Q: The target is a DUF7041 domain-containing protein from Entelegynae, possibly just one domain of it: MTQSVEDISFVSRVVVKIPPVWKTNIPPWLKQCETAFSLARITNDETKFSHLIANIDSETLEHVSDIILNLPVTDKYLTLKNRLTSEFQDTETQQIKKTTV

The starting nanobody, numbered sequentially along its chain, is: EVQLVESGGGLVQPGGSLRLSCAASGRTSGILVIGWFRQAPGKGRELVASIFWSGTRRYYPDSVEGRFTISRDNAKRMVYLQMNSLRAEDTAVYYCAAFARLSPFDFTTYWGQGTQVTVSS

A model of the two together, with the target as the first chain:
Amino acid sequence: MTQSVEDISFVSRVVVKIPPVWKTNIPPWLKQCETAFSLARITNDETKFSHLIANIDSETLEHVSDIILNLPVTDKYLTLKNRLTSEFQDTETQQIKKTTV
Amino acid sequence: EVQLVESGGGLVQPGGSLRLSCAASGRTSGILVIGWFRQAPGKGRELVASIFWSGTRRYYPDSVEGRFTISRDNAKRMVYLQMNSLRAEDTAVYYCAAFARLSPFDFTTYWGQGTQVTVSS
Repeated sequence: MTQSVEDISFVSRVVVKIPPVWKTNIPPWLKQCETAFSLARITNDETKFSHLIANIDSETLEHVSDIILNLPVTDKYLTLKNRLTSEFQDTETQQIKKTTV
Repeated sequence: EVQLVESGGGLVQPGGSLRLSCAASGRTSGILVIGWFRQAPGKGRELVASIFWSGTRRYYPDSVEGRFTISRDNAKRMVYLQMNSLRAEDTAVYYCAAFARLSPFDFTTYWGQGTQVTVSS
């Protein structure tokens, strides 16, 4: 049946389902987003960026307003992913609590 | 389509103050982040303040922290930059910029025309 191939491709191309941001678990949430992009066969950096921004709440976006206005020409998703990872993993590092050396 | 128009630039002495205004018009409901850049002669553009359209968190680089304050009035669709304790190195063309959603997954950045700020005795 030819219908099944086109139906699968249509779903993969037009619908990606990523969860709303997990404010206290952003790195695992980003991993879930990347799995969703892979399942939907989304590889374009700017497309990934648009989906990520659409699913981040306003409070999380406030922490990255500077880079949102100053995005590079390429690697927009990579830039945002790296910034979110850095912003929200620092609270778990020893540098915050024990690293006054 | 969003249009941004800056005003309030001018000549001021060191230590003085200026207030810049950015009027946003058109389809402003999609704006997520708005801010101010500056560009001195022979230099690249530098972000000097940003604020979320619906939030309260503001950003400033170290070069202007404590001297510049960004604010907004969403009902009037206005964004302001209060610049205090101005220095010669603040001389630049100041631009308003807005990052906006055009559709659920399409985004763009709009720029104003710029307003000149000159700090000179």

A: All structures and binding outcomes here are computed rather than measured.

Q: The first design has the mutation F99Y. The binder's Phe99, in CDR3, rests against the target's Phe49 and Ile68. What does adding a hydroxyl do?

A: Computed binding goes down sharply, and the starting design remains the baseline. The variant has no reliable placement on the target. Both neighbours are hydrophobic, so the hydroxyl may be crowded or buried without a hydrogen-bond partner.

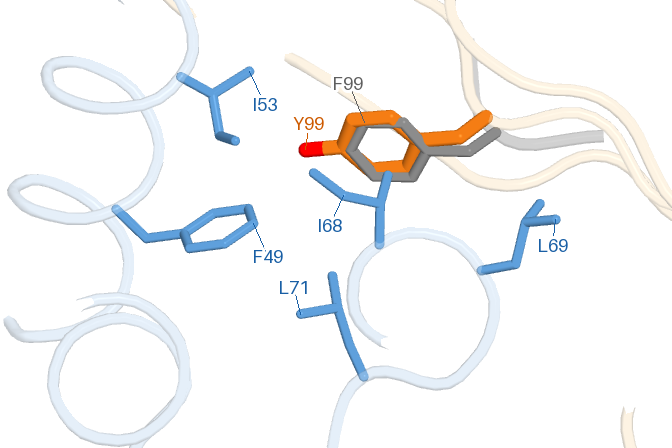
F99Y is shown near the target's Phe49, Ile68 and Leu69, with the old side chain gray, the new one orange and target residues blue. Throughout, dashed lines are the polar contacts of just the one model drawn; the discussion ignores those that don't recur across predictions.

Q: What about F99D, replacing that same ring beside Phe49 and Ile68 with aspartate?

A: This also sends computed binding far down, leaving the baseline as it is. No dependable pose emerges. Aspartate probably gives up the ring's packing while bringing a charge into greasy surroundings, where shedding water is costly.

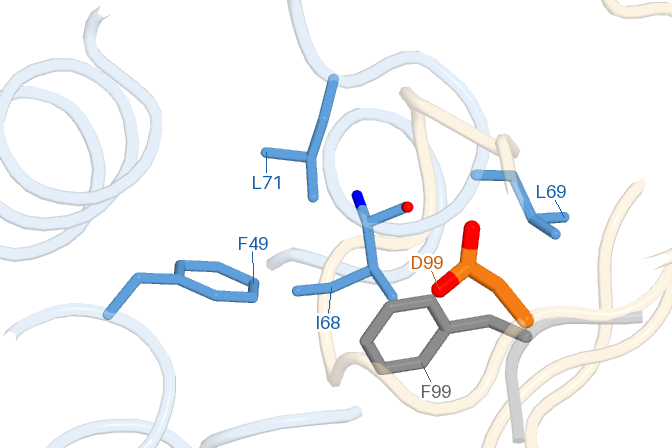
F99D is laid onto the baseline pose, near the target's Phe49, Ile68 and Leu69.

Q: In CDR2, the binder's Gly55 only grazes the target's Glu62. How does G55E fare?

A: Computed binding goes up, and G55E joins the baseline. Glu55 hydrogen-bonds to the target's Ser58, which likely outweighs having another acid nearby. Elsewhere, the binder's Phe37, Phe99 and Phe107 pick up contacts with Asn70, Ile53 and Ala54 respectively, while its Tyr59 loses Asp66. A small resettling of the interface may therefore contribute too.

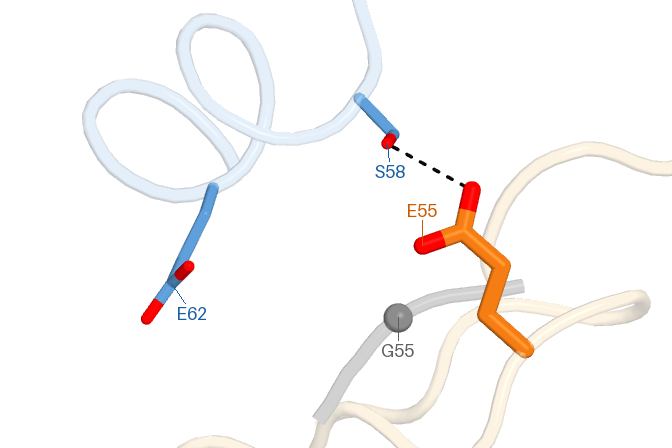
G55E is shown with the target's Ser58 and Glu62.

Q: The binder's Thr109, in CDR3, hydrogen-bonds to the backbone of the target's Ile68 and touches Leu69. What happens with T109L?

A: There is a large drop in computed binding, so threonine stays. The complex cannot be placed with confidence. Leucine might seem suited to these hydrophobic neighbours, but its side chain cannot make the hydrogen bond and may be too bulky for the space.

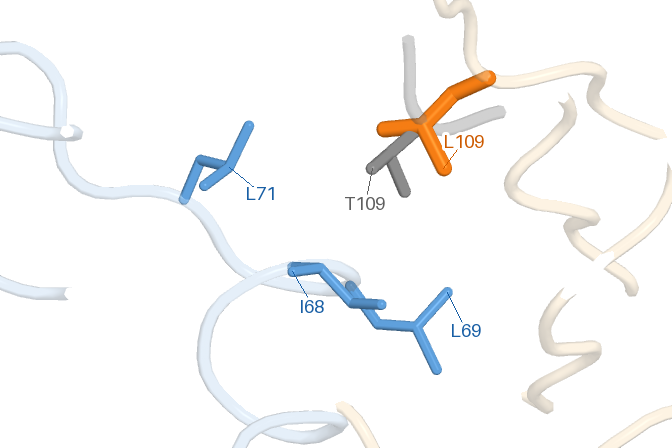
T109L is shown with the target's Ile68, Leu69 and Leu71.

Q: E55T swaps the CDR2 glutamate that bonds to the target's Ser58 for a short, neutral residue. What is the result?

A: Computed binding goes down, and the baseline keeps Glu55. Thr55 hydrogen-bonds to the target's Glu62 instead. The trade suggests that reaching Ser58, which neither glycine nor threonine does, is worth more here than avoiding a negative charge.

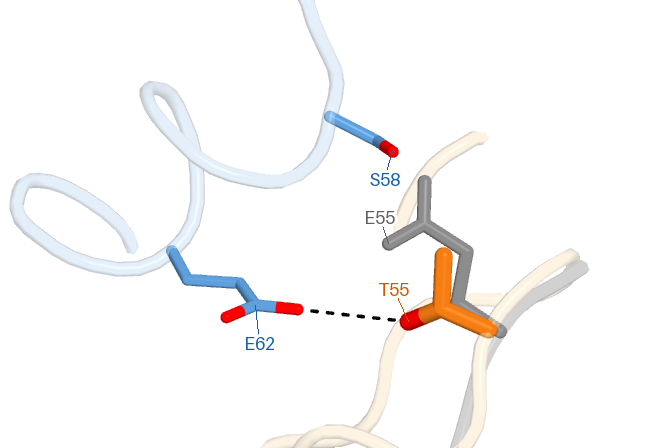
E55T is shown near the target's Ser58 and Glu62, with the baseline binder laid onto the new pose.

Q: The binder's Gly35, in CDR1, makes only faint contact with the target's Leu69. What does G35E do?

A: It takes computed binding down a long way and is not kept. No trustworthy pose is found. The absence of a side chain may be what leaves room for Leu69, and glutamate would put both bulk and charge against that leucine.

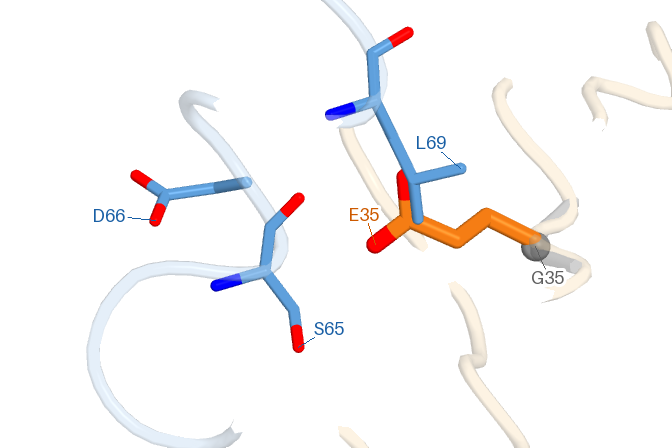
G35E is laid onto the baseline pose, near the target's Ser65, Asp66 and Leu69.

Q: In CDR3, the binder's Phe105 lies against the target's Ser50, His51 and Ala54, and its backbone hydrogen-bonds to that serine. How does F105A compare?

A: Down goes computed binding, so Phe105 is retained. Ala105 preserves the backbone bond but loses the packing on all three residues. The ring apparently contributes by covering this stretch of helix, which a methyl group cannot do.

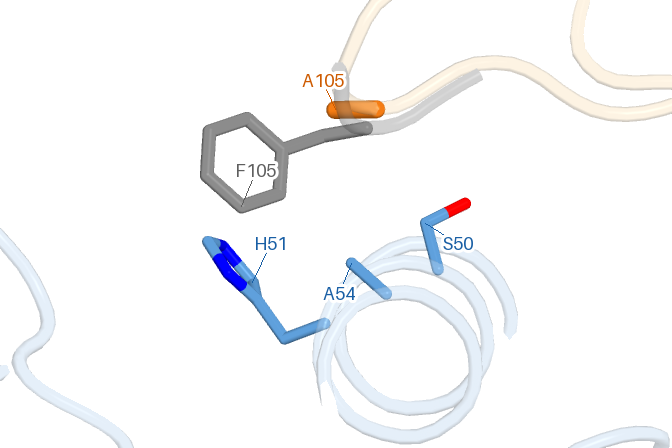
F105A is shown with the target's Ser50, His51 and Ala54.

Q: With Glu55 in place, the binder's Phe99 touches the target's Ile53 as well as Phe49 and Ile68. How does F99Y do in this setting?

A: Once more, computed binding goes down steeply, and the baseline stands. The pose is again uncertain. The same result in both backgrounds supports the idea that this hydrophobic site has little tolerance for a polar group.

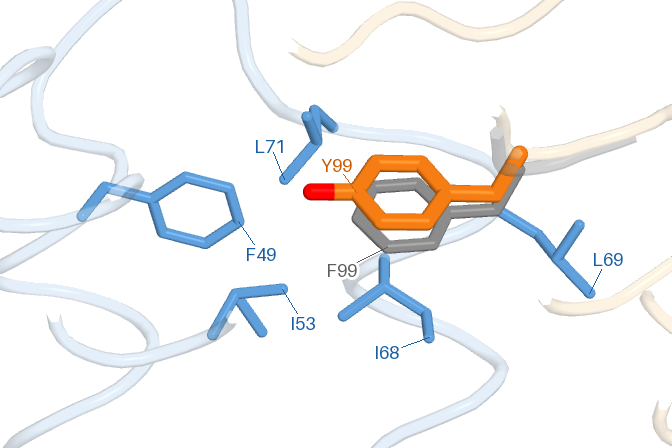
F99Y is shown with the target's Phe49, Ile53 and Ile68.

Q: The binder's Val33, in CDR1, sits against the target's Ile68 and Leu69. What comes of V33E?

A: Computed binding goes far down, and valine stays. The variant finds no convincing pose. A carboxylate is probably a poor match for two aliphatic side chains, and glutamate is also longer than valine.

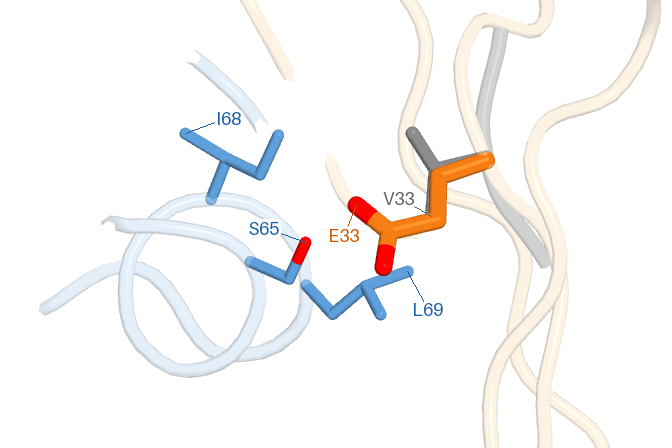
V33E is laid onto the baseline pose, near the target's Ser65, Ile68 and Leu69.

Q: And V33Y, which offers Ile68 and Leu69 an aromatic ring in place of that valine?

A: The fall in computed binding is large here too, so the baseline is unchanged. Again there is no reliable pose. Tyrosine is uncharged, so charge cannot explain both results. Each replacement is larger and more polar than valine, suggesting a snug, nonpolar space.

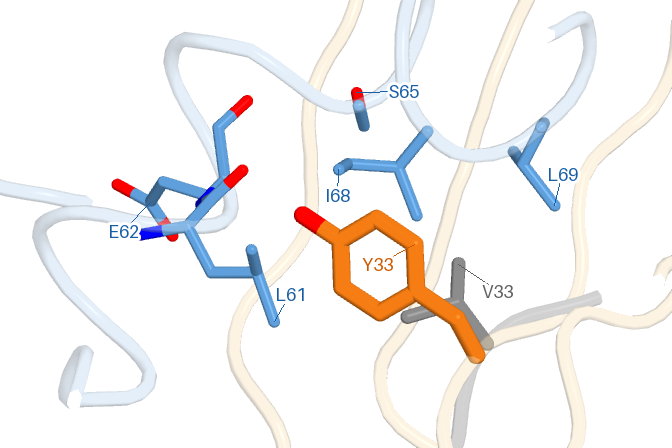
V33Y is shown with the target's Leu61, Ser65, Ile68 and Leu69.

Q: The binder's Phe107, in CDR3, contacts the target's Ser50, Ile53 and Ala54. What is the effect of F107Y?

A: Computed binding holds about level, and the baseline keeps phenylalanine. Tyr107 touches the same three residues. The ring seems to do the work, with the hydroxyl perhaps facing solvent. The same substitution can thus be tolerated at 107 and costly at 99.

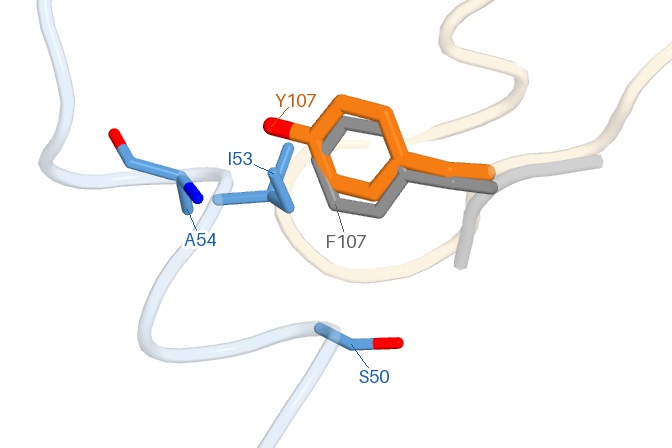
F107Y is shown with the target's Ser50, Ile53 and Ala54.

Q: In CDR2, the binder's Phe52 spans the target's Ser58, Leu61 and Glu62. Where does F52P lead?

A: Computed binding goes up, and Pro52 is carried forward alongside Glu55. Proline touches only Glu62, and the pose shifts. The binder's Val33 gains Leu61 and Ser65, and its Leu47 gains Leu69. Meanwhile, its Arg57 loses a salt bridge to Glu62, and its Thr109 lets go of Ile68 and Leu69. Removing the large ring may let the helix sit closer to Val33, or proline may stiffen the loop. The mixed contact changes do not settle the cause.

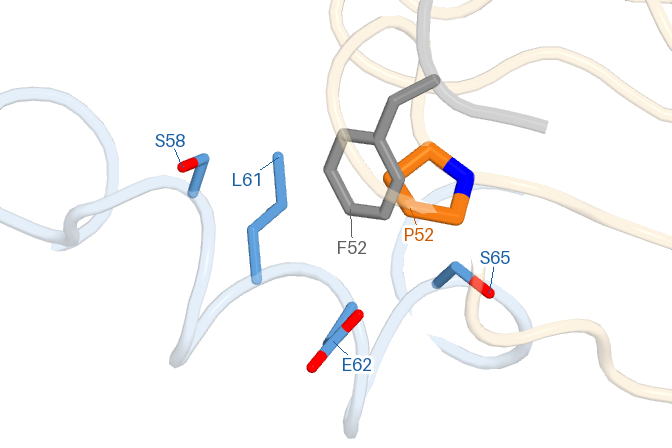
F52P is shown with the target's Ser58, Leu61, Glu62 and Ser65.

Q: The binder's own Ser50, in CDR2, touches and hydrogen-bonds to the target's Ser65. What does S50T change?

A: It moves computed binding up, so Thr50 enters the baseline. The hydrogen bond disappears, but threonine lies against both Ser65 and Leu69, while the binder's Leu47 gives up Leu69. The added methyl likely fills space beside the leucine, and that fit seems more valuable than the bond.

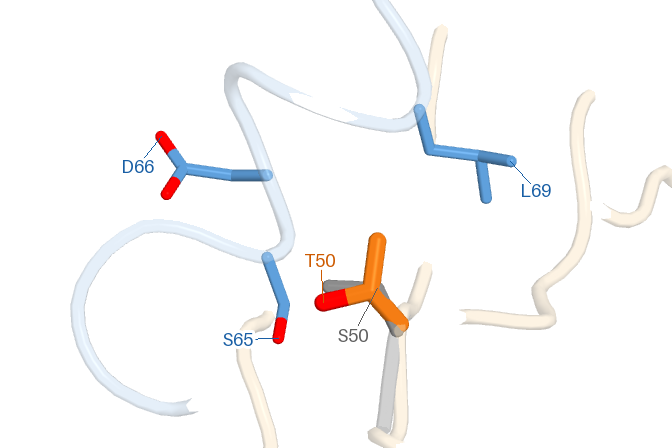
S50T is shown with the target's Ser65, Asp66 and Leu69.

Q: The binder's Ser54, in CDR2, just brushes the target's Ser58. How does S54Q turn out?

A: Computed binding is essentially unchanged, and serine remains. Gln54 does reach far enough to rest on Ser58. A flexible polar side chain probably gains little from such a contact without forming a hydrogen bond.

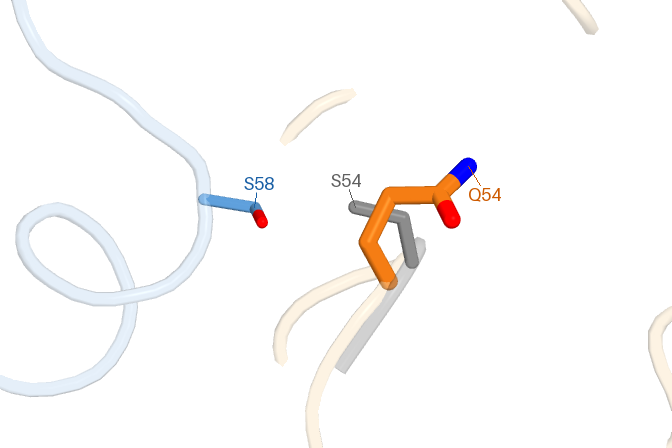
S54Q is shown with the target's Ser58.

Q: The binder's Phe105 still covers the target's Ser50, His51 and Ala54, with its backbone bond to the serine. What about F105Y?

A: The design comes out about even in computed binding, so the baseline holds. Tyr105 keeps His51 and Ala54 but loses both interactions with Ser50, while the binder's Leu32 gains Leu61. Taken with the alanine result, this suggests that an aromatic ring matters more here than that backbone bond.

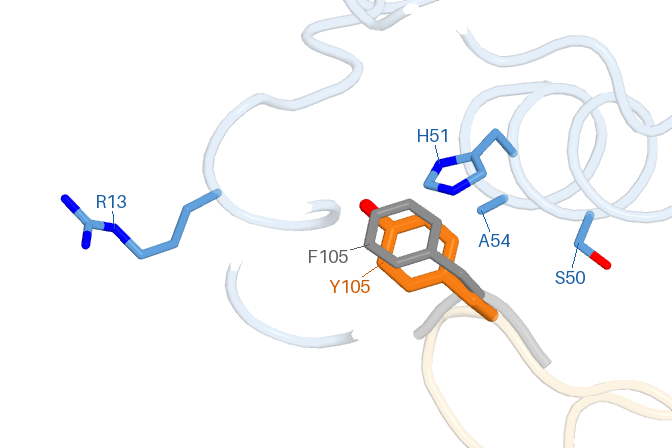
F105Y is shown with the target's Arg13, Ser50, His51 and Ala54.

Q: The binder's Arg101, in CDR3, has only a glancing contact with the target's Ala54. What follows from R101V?

A: Computed binding goes down, and arginine is kept. Val101 makes no consistent contact with the target. The binder's Phe105 loses Ala54 and its backbone bond to Ser50, its Phe107 exchanges Ile53 for Phe49, and its Phe99 gains Leu71. Arg101 may help hold CDR3 in a shape that presents these rings well, despite hardly touching the target itself.

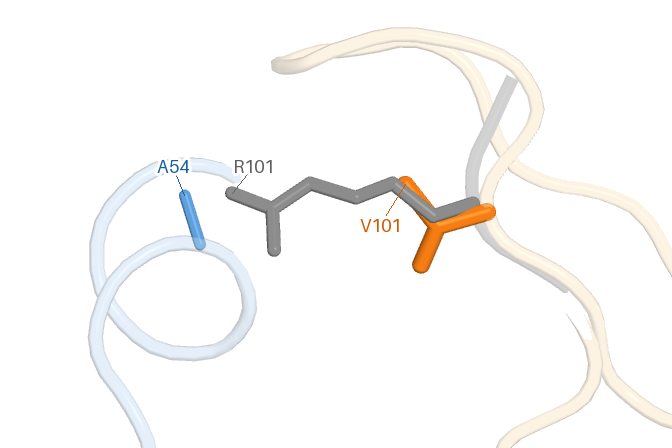
R101V is shown with the target's Ala54.

Q: In the current baseline, the binder's Tyr59, in CDR2, leans on the target's Asp66. How does Y59N do?

A: With asparagine, computed binding goes down, so Tyr59 stays. Asn59 still touches Asp66 and adds a hydrogen bond to Ser65, and the binder's Thr50 also reaches Asp66. These contacts do not explain the decline, though the ring's broader surface may be worth more than the new bond.

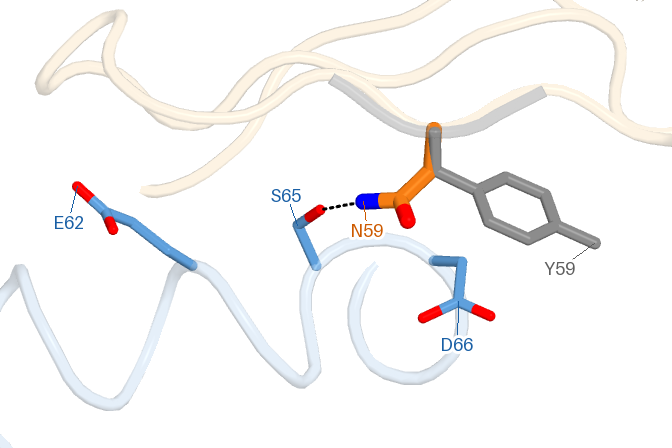
Y59N is shown with the target's Glu62, Ser65 and Asp66.

Q: Which design is best overall?

A: The one combining G55E, F52P and S50T, all in CDR2. Its computed binding is far above that of the start, and its interface is predicted with confidence. Its sequence is: EVQLVESGGGLVQPGGSLRLSCAASGRTSGILVIGWFRQAPGKGRELVATIPWSETRRYYPDSVEGRFTISRDNAKRMVYLQMNSLRAEDTAVYYCAAFARLSPFDFTTYWGQGTQVTVSS

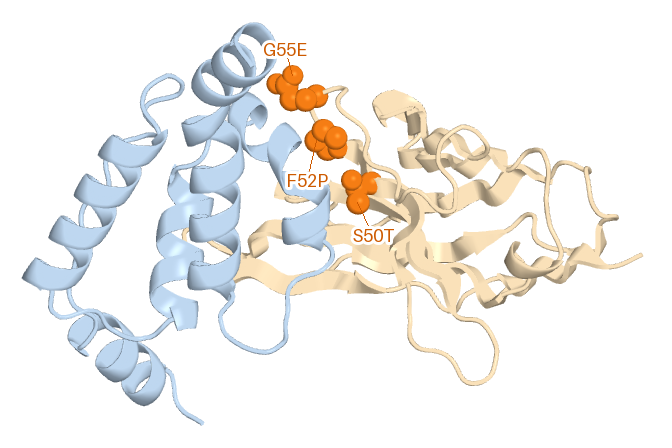
The final complex is shown with the target pale blue, the binder pale orange and the side chains that differ from the start as orange spheres.

Q: What does this target want from a binder?

A: The predictions favor close nonpolar packing on a mostly helical surface. The target's Phe49 and Ile68 suit phenylalanine at binder position 99, while Leu61, Ser65, Ile68 and Leu69 suit a compact valine at 33. Around Leu69, threonine is preferred to serine at 50, glycine at 35 seems to leave needed room, and the framework's Phe37 adds contact. The target's stretch from Ser50 to Ala54 takes aromatic rings at 105 and 107, with phenylalanine and tyrosine about equal.

Along the polar stretch from the target's Ser58 to Asp66, the predictions favor proline at binder position 52, tyrosine at 59, and a glutamate at 55 that reaches Ser58 despite the nearby Glu59 and Glu62. The binder's Thr56 and Arg57 also hydrogen-bond to Glu62, though neither is varied here.

The predictions argue against polar groups at 99, larger polar or charged residues at 33 and 35, and removing the ring at 59 or 105. They also favor arginine over valine at 101 and, at least before the pose shifts, threonine over leucine at 109. An extra contact or hydrogen bond does not by itself raise predicted binding, and a residue with little direct contact can still matter.